The surface this binder covers on cobaltochelatase from Microcystis has two main parts: a greasy helix near the start of the chain, and a later helix that mixes polar and hydrophobic side chains. Neighboring loops add backbone groups and positive charges. The binder is a 72-residue miniprotein with three helices.

Target sequence: MACRFSRLLALAIKIISPTKGLNTSAQIFELMQFYPQGITVQELSERLNRPVSMLNLCLKSLVASKKVVAKKNHNQWVYTVDKKA

Starting binder: SSDLKEFLKVARKVVLILKKRAGGDKDKFTSLFILFLEQFQDSMPDIPPKQYDIIFKEGEKIFEAELAKINN

Computed backbone of the complex, before any changes:
């Protein structure tokens, strides 16, 4: 059990080639094109098989860079593409 | 749990390494941390996403504390 995480330090030292495909933030941005009224982080998590905590961090970054807009709809945050970006 | 404690030991070290590589660039630091989380999940695909949410919420606290120390 303890050994399963020790390799992550080696990973961090070697990092950090992006993957050859789309990273998670790019995948979020592509999915949003199909949801003009918005998508929730739970829906993103189901479609991308990524934890909500990771997706929230991605979304914070996308909102801060003005690529994505967060709107509250019925006590639930929904995210759309920022048309001004 | 013991998985959370082990993750946090590694995450503290990783966050400092990534902060150094970011060279004071908050956006780069955030991108490197997200990449680390992606590679972590990919290296252990049998852990369910809900368990990752518990682990990653605590790791994010370490990351955000170090991110806040960066002044532009």
């Amino acid at each position: 059990m303890a050994c399963r995480f020790s390799r992550l330090l080696a990973l961090a030292i070697k990092i950090i080639s992006p993957t050859k495909g789309l990273n998670t933030s790019a995948q979020i941005f592509e999915l949003m094109q199909f949801y003009p009224q918005g998508i929730t982080v739970q829906e993103l998590s189901e479609r991308l098989n990524r934890p909500v905590s990771m997706l929230n961090l991605c979304l914070k970054s996308l909102v801060a860079s003005k690529k994505v807009v967060a709107k509250k709809n019925h006590n639930q945050w929904v995210y759309t593409v920022d048309k001004k970006a | 749990s013991s998985d959370l404690k082990e993750f946090l030991k590694v995450a503290r070290k990783v966050v400092l390494i990534l902060k150094k590589r970011a060279g004071g660039d908050k956006d780069k630091f955030t991108s490197l941390f997200i990449l680390f989380l992606e590679q972590f999940q990919d290296s252990m695909p049998d852990i369910p996403p809900k368990q990752y949410d518990i682990i990653f919420k605590e790791g994010e606290k370490i990351f955000e504390a170090e991110l806040a120390k960066i002044n532009n």

All structures and binding outcomes here come from computation, with nothing measured.

At the start, binder helix 1 lies along target F5, L8, L9 and A12. Helix 2 spans both parts of the site, and a loop leads on to helix 3, which covers the stretch from target P51 to K60. Below, target residues are always identified as such, and all others belong to the binder.

## R21V/D53E

What happens when R21V shortens a side chain on helix 1 while D53E lengthens one on helix 3? Predicted affinity falls steeply, and the starting design is kept.

Originally, R21 hydrogen-bonds to the backbone of target A12 and I13. D53 rests against target P51 and hydrogen-bonds to target V52 and S53, where a helix begins. Aspartate suits the exposed backbone NH groups at such a spot, and glutamate may overshoot them. This design cannot be placed reliably on the target, however, so neither change can be singled out.

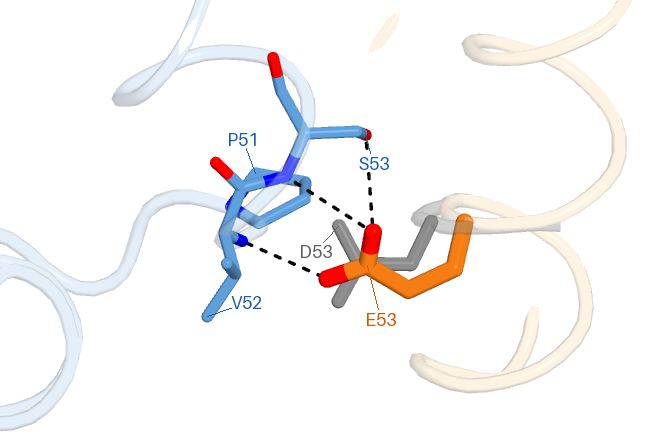
D53E near target P51, V52 and S53, with the old side chain in gray, the new one in orange and target residues in blue. In every panel, a dashed line is a polar contact in that particular model; the text counts only contacts that most of the models share.

## P49L

How does helix 3 respond to P49L, a leucine in place of proline? Predicted affinity rises, making this the best design so far.

Proline only grazes target N49 and P51, whereas leucine settles against target R50 and P51. Its longer reach probably buries more of this loop, outweighing the contacts lost between V10 and target F5 and between Q41 and target P51. P49L is carried forward.

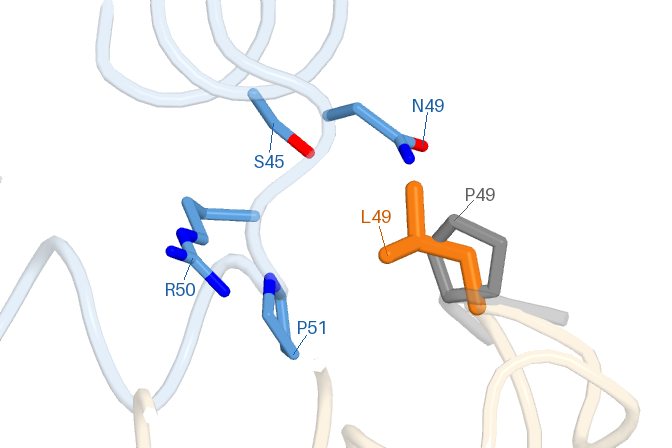
P49L beside target N49, R50 and P51.

## L35S/E38D

Do the smaller side chains of L35S/E38D make a difference on helix 2? Predicted affinity holds about level, and the pair is not adopted.

S35 gives up leucine's contact with target I15. D38 loses glutamate's hydrogen bond to the backbone of target T24, but still bonds to that side chain and gains a salt bridge with target R50. The gains and losses may roughly cancel.

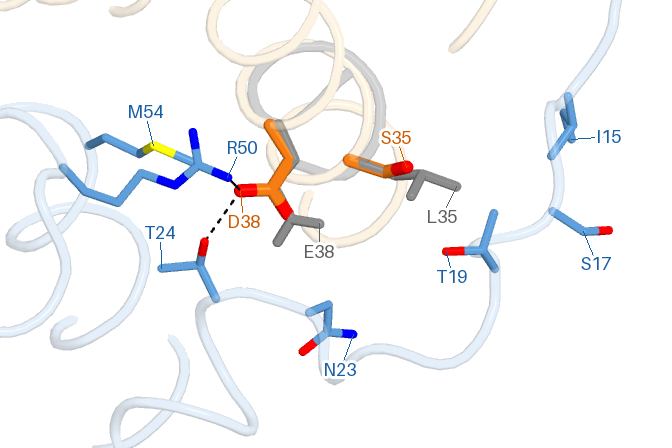
L35S/E38D with target I15, T24, R50 and M54.

## I34Y

What does an aromatic ring on helix 2, introduced by I34Y, do? The design is inferior by the score, so isoleucine stays.

I34 nestles against target L57 and C58, while tyrosine retains only the leucine contact, and helix 1 shifts its contacts too. A compact hydrophobic side chain seems to fit this patch better than a long ring with a polar tip.

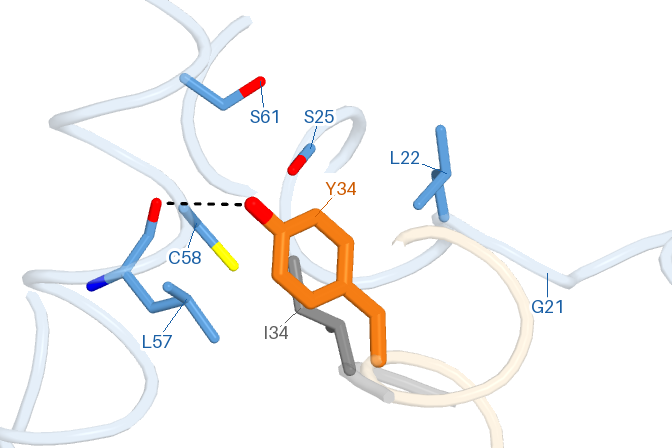
I34Y amid target L22, S25, L57 and C58.

## Y52W

And if Y52W enlarges an existing ring on helix 3? Predicted affinity is essentially unchanged, and the best design so far keeps its tyrosine.

Either ring leans on target P51, a common pairing of an aromatic face with proline. Tryptophan finds no additional partner, which may be why its extra surface brings no benefit here.

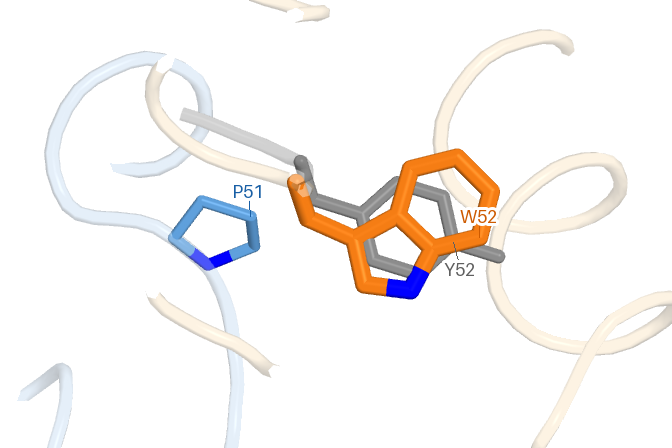
Y52W next to target P51.

## I47R

Does it matter if I47R puts a charge in the loop before helix 3? By the score, the design ties with the best so far, and the change is dropped.

I47 only brushes target R4, and arginine makes no lasting contact with the target. There is apparently little to lose, and the flexible side chain may simply turn toward water, away from the like charge.

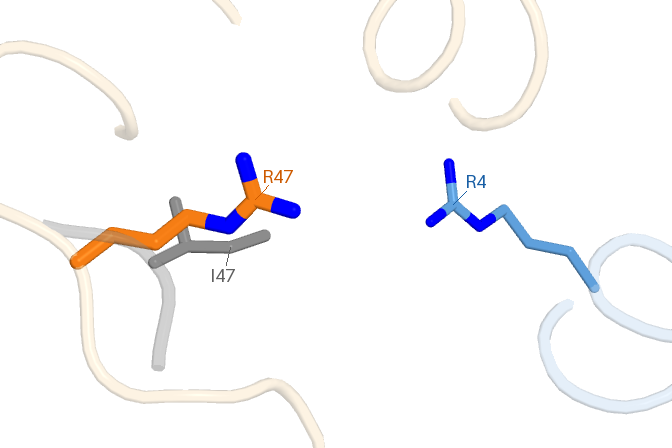
I47R near target R4.

## Q41D

What follows when Q41D turns an amide on helix 2 into a shorter acid? Predicted affinity falls sharply, and glutamine is retained.

Q41 hydrogen-bonds to target R50 and to the backbone of target N49. Aspartate forms a salt bridge with target R50 instead, while E38 stops packing against target R50 and M54. Glutamine reaches farther and can donate hydrogen bonds as well as accept them, advantages that an opposite charge apparently cannot replace.

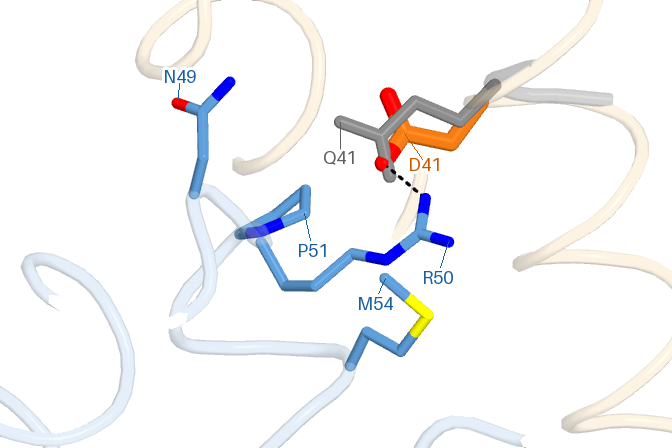
Q41D with target N49, R50, P51 and M54.

## E6F/Q41W

How does E6F/Q41W fare, with new rings on helices 1 and 2? It is far inferior by the score, and neither change is kept.

Position 6 moves from target F5 to target L8. W41 touches target L22, R50, P51 and M54, but makes none of glutamine's hydrogen bonds. As with Q41D, their loss is a plausible cause that wider packing fails to offset, although E6F may contribute.

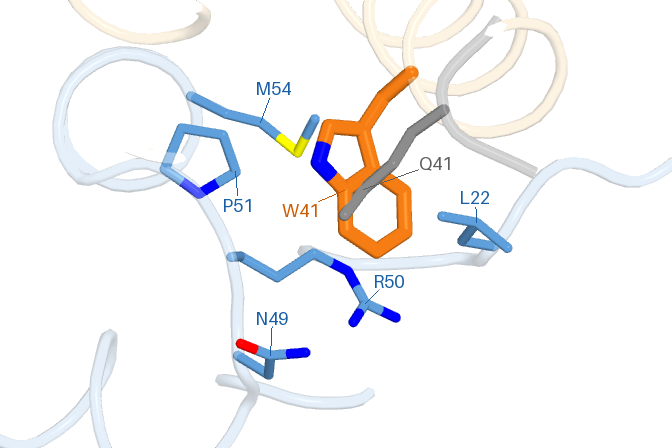
Q41W among target L22, N49, R50, P51 and M54.

## Q39V/D53M

What if Q39V/D53M makes polar positions on helices 2 and 3 hydrophobic? There is a large fall in predicted affinity, so the best design so far stands.

Beforehand, Q39 lies against target L11, and D53 hydrogen-bonds to target V52 and S53. Methionine cannot cap a helix as aspartate does. That offers a possible reason, but the new complex is too uncertain to read, and the effect of Q39V cannot be separated.

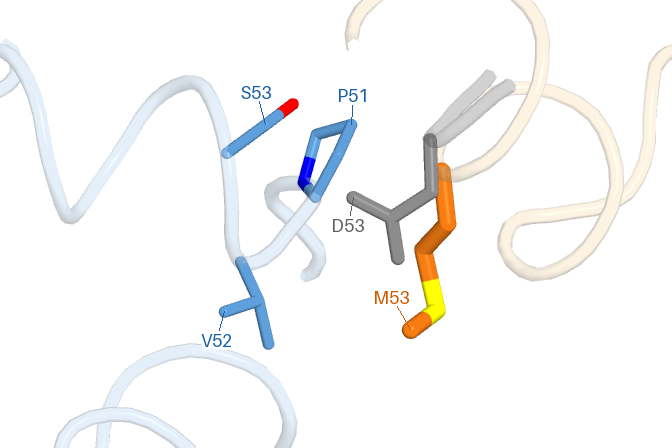
D53M beside target P51, V52 and S53.

## R21K/F40A

Where does R21K/F40A lead, exchanging basic residues on helix 1 and removing a ring from helix 2? Predicted affinity hardly moves, and the pair is set aside.

Arginine's hydrogen bond to the backbone of target A12 gives way to one from lysine to target I13, with packing against target I13 and I15. A40 loses phenylalanine's contact with target F5 but still meets target L8. Meanwhile V10 picks up target F5, perhaps compensating for the missing ring.

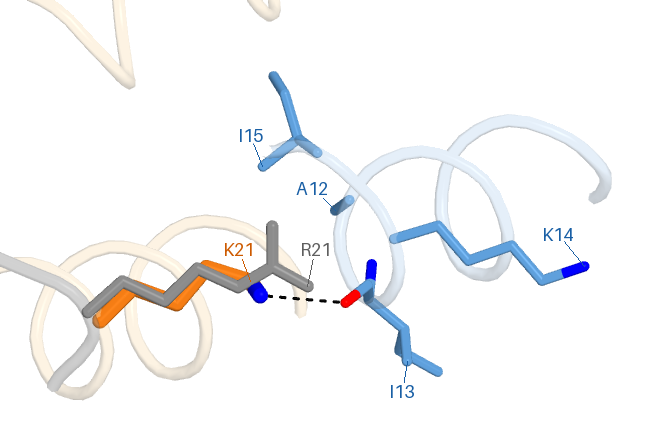
R21K alongside target A12, I13, K14 and I15.

## F40A/Y52W

What comes of combining F40A on helix 2 with Y52W on helix 3? This design is superior by the score, and both changes join P49L in the best design so far.

Alanine again keeps target L8 and releases target F5. Position 52, previously on target P51, now brings its tryptophan against target F5. Removing one ring may make room for the other. Since Y52W alone and F40A with R21K are both neutral, the benefit appears to depend on the combination.

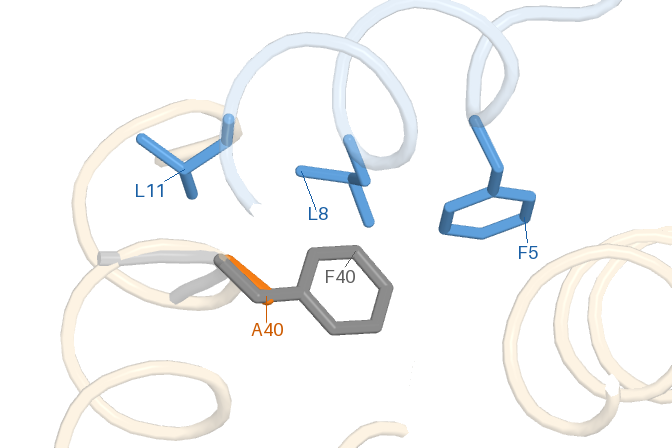
F40A facing target F5, L8 and L11.

## S43D/M44I

Does S43D/M44I, where helix 2 runs into the loop, shift the balance? Predicted affinity stays much the same, so neither change is taken up.

A backbone hydrogen bond from S43 to target R7 becomes a salt bridge from D43. I44 preserves methionine's contacts with target R4 and F5 but misses target L8. An exposed salt bridge often adds little, and reduced packing could absorb any gain.

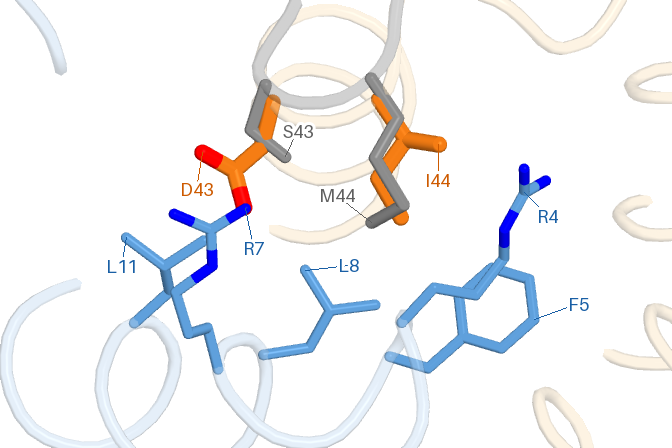
S43D/M44I with target R4, F5, R7 and L8.

## Q39W/L49S

What is the effect of Q39W/L49S, which adds bulk to helix 2 and takes it from helix 3? Predicted affinity falls, and the pair is discarded.

W39 keeps target L11 and reaches target I15, but forfeits glutamine's hydrogen bond to the backbone of target S17. S49 merely skims target N49, R50 and P51, which leucine covers. Given the gain from P49L, losing that cover probably accounts for some of the decline, though Q39W may share in it.

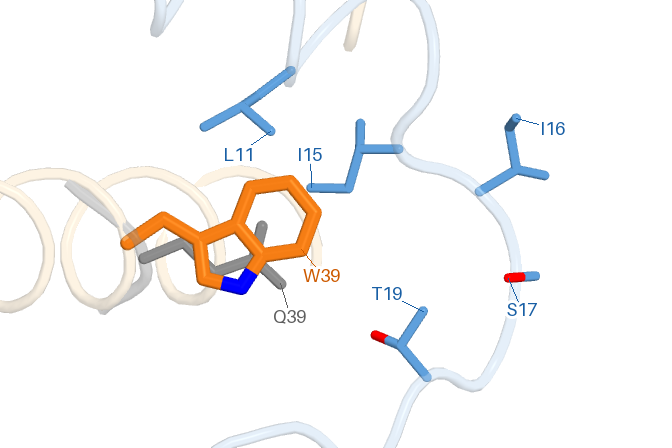
Q39W near target L11, I15 and S17.

## R21K

How does R21K on helix 1 behave by itself? It is about even with the best design so far by the score, and arginine remains.

Here R21 hydrogen-bonds to the backbone of target A12, I13 and K14. Lysine keeps the bond to target I13 and lies against target I13 and I15. Either long, positive side chain seems suited to the carbonyl groups exposed at the end of this target helix.

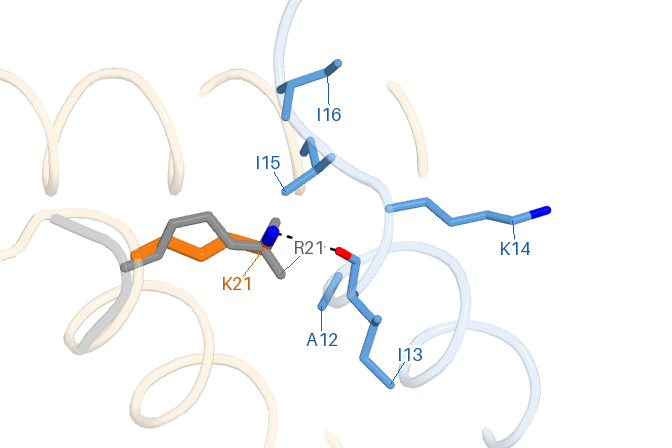
R21K beside the target stretch from A12 to I16.

## E6D/E38K

What happens when E6D shortens an acid on helix 1 and E38K reverses a charge on helix 2? Predicted affinity is little altered, and the changes are not carried forward.

D6 retains target F5 but loses target C3. K38 gives up the hydrogen bonds to target T24 and puts a like charge near target R50, although its backbone bonds to that arginine. These contacts alone would suggest a penalty. New packing elsewhere, including I34 on target T24 and L35 on target I15, may make up for it.

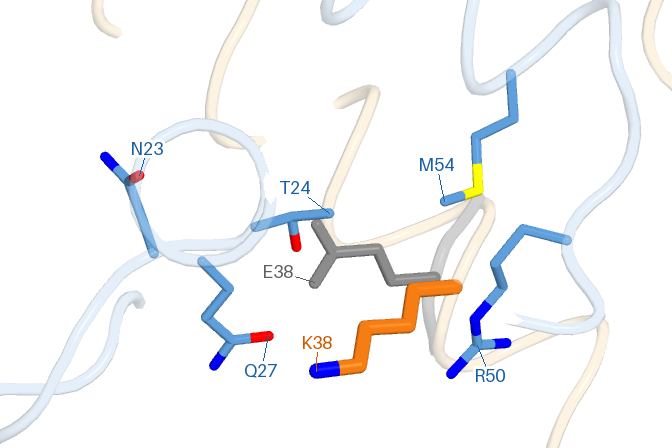
E38K with target T24, R50 and M54.

## M44K/I47Y

How does the loop take a lysine and a tyrosine, as M44K/I47Y? Predicted affinity remains roughly steady, and the earlier loop is kept.

M44 touches target R4, F5 and L8, whereas lysine holds only target F5 and sits near the positive target R7. Y47 scarcely reaches target F5, where isoleucine meets both target R4 and F5. D46 also loses its salt bridge to target R4. The contacts do not explain why these losses cost so little.

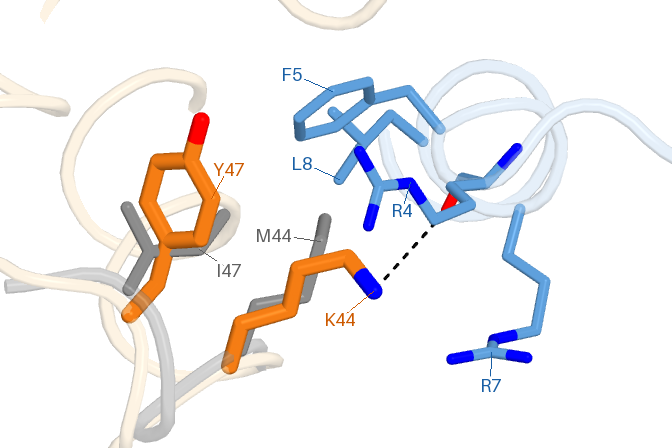
M44K/I47Y near target R4, F5, R7 and L8.

## I34V/F63L

What does trimming hydrophobic side chains on helices 2 and 3 with I34V/F63L do? The result is inferior by the score, so both larger residues stay.

V34 touches target M54 in place of target L57 and C58. L63 falls almost out of reach of target L57, and F33 loses that contact too. The likely cost is uncovering this target leucine, though it cannot be assigned to either change alone.

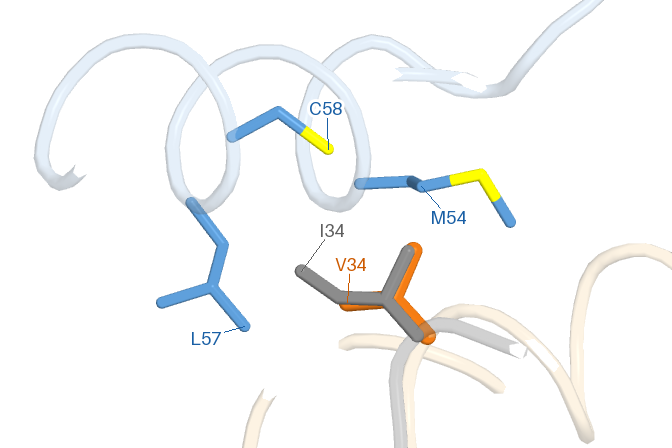
I34V beside target M54, L57 and C58.

## I55M/E60I

How does helix 3 fare with I55M/E60I, which unbranches one side chain and removes another's charge? Predicted affinity rises, and both changes enter the best design so far.

M55 reaches target F5, which isoleucine only grazes. I60 lies against target S53 and L57 as glutamate does, without its hydrogen bond to the backbone of target M54. Methionine's flexible reach may help, as may a nonpolar neighbor for target L57, but their shares are unknown.

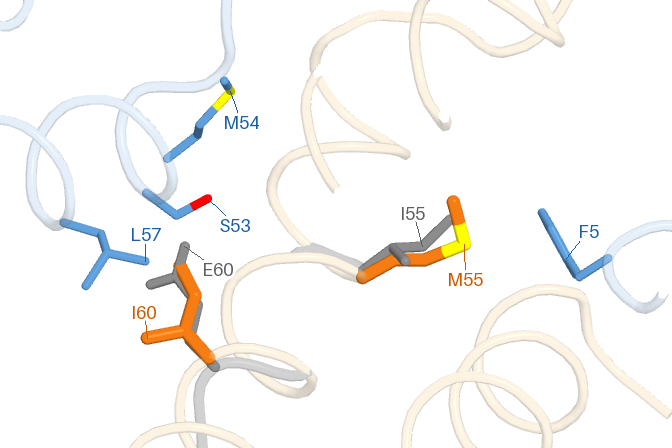
I55M/E60I with target F5, S53, M54 and L57.

## D53T/F56L

What results from D53T/F56L, replacing an acid and a ring on helix 3? Predicted affinity falls a long way, and neither change is accepted.

T53 makes only glancing contact with target P51 and S53, losing aspartate's hydrogen bonds to the backbone and side chain of target S53. L56 still meets target P51 and M54, as phenylalanine does. The lost hydrogen bonds are the likelier cause, in line with the other designs that replace D53, though each of those also carries a second change.

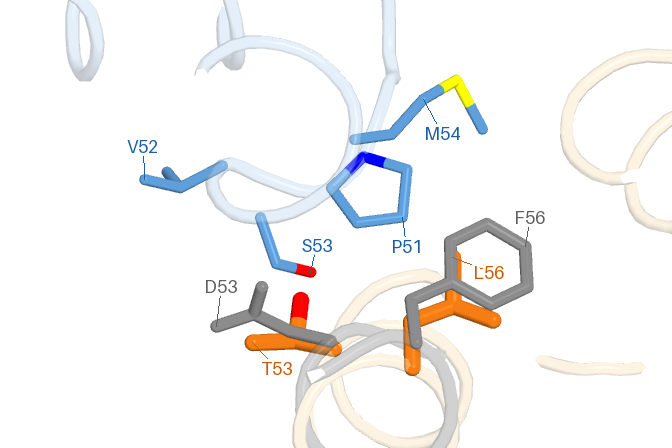
D53T/F56L against target P51, V52, S53 and M54.

## The binder and its target

The best design overall carries F40A/P49L/Y52W/I55M/E60I and is far superior to the start by the score, with a confidently predicted interface.

Its sequence: SSDLKEFLKVARKVVLILKKRAGGDKDKFTSLFILFLEQAQDSMPDIPLKQWDIMFKEGIKIFEAELAKINN

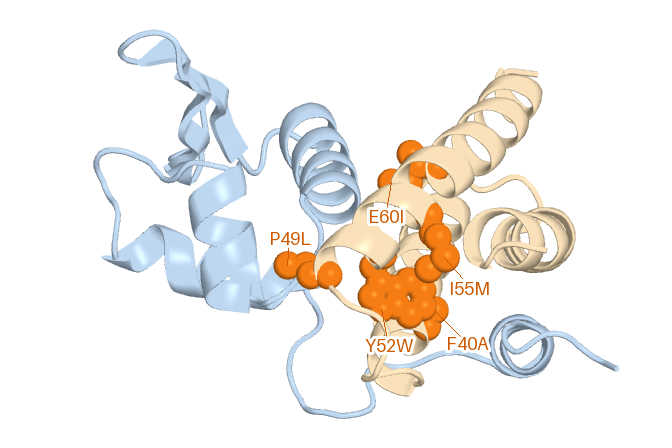
The whole complex, with the target in pale blue, the binder in pale orange and side chains that differ from the start as orange spheres.

The predictions favor precise polar contacts around target N49 to S53. Glutamine is preferred at binder position 41 for its hydrogen bonds to the target loop. Aspartate is favored at 53, facing the start of the target helix, although that evidence comes from paired changes. Between them, leucine at 49 covers target R50 and P51.

They also favor fitted hydrophobic packing, with I34, I60 and F63 around target L57, and M55 joining helix 1 at target F5. Alanine at 40 is favored in combination with tryptophan at 52, even though W52 is not among the final design's target contacts. Position 21 accepts arginine or lysine, while position 38 and loop positions 44 and 47 tolerate the replacements tried.

For predicted affinity, the changes to avoid are those that trade the hydrogen bonds of Q41 or D53 for charge or bulk, put a large ring at 34, or shrink the side chains covering target P51 and L57.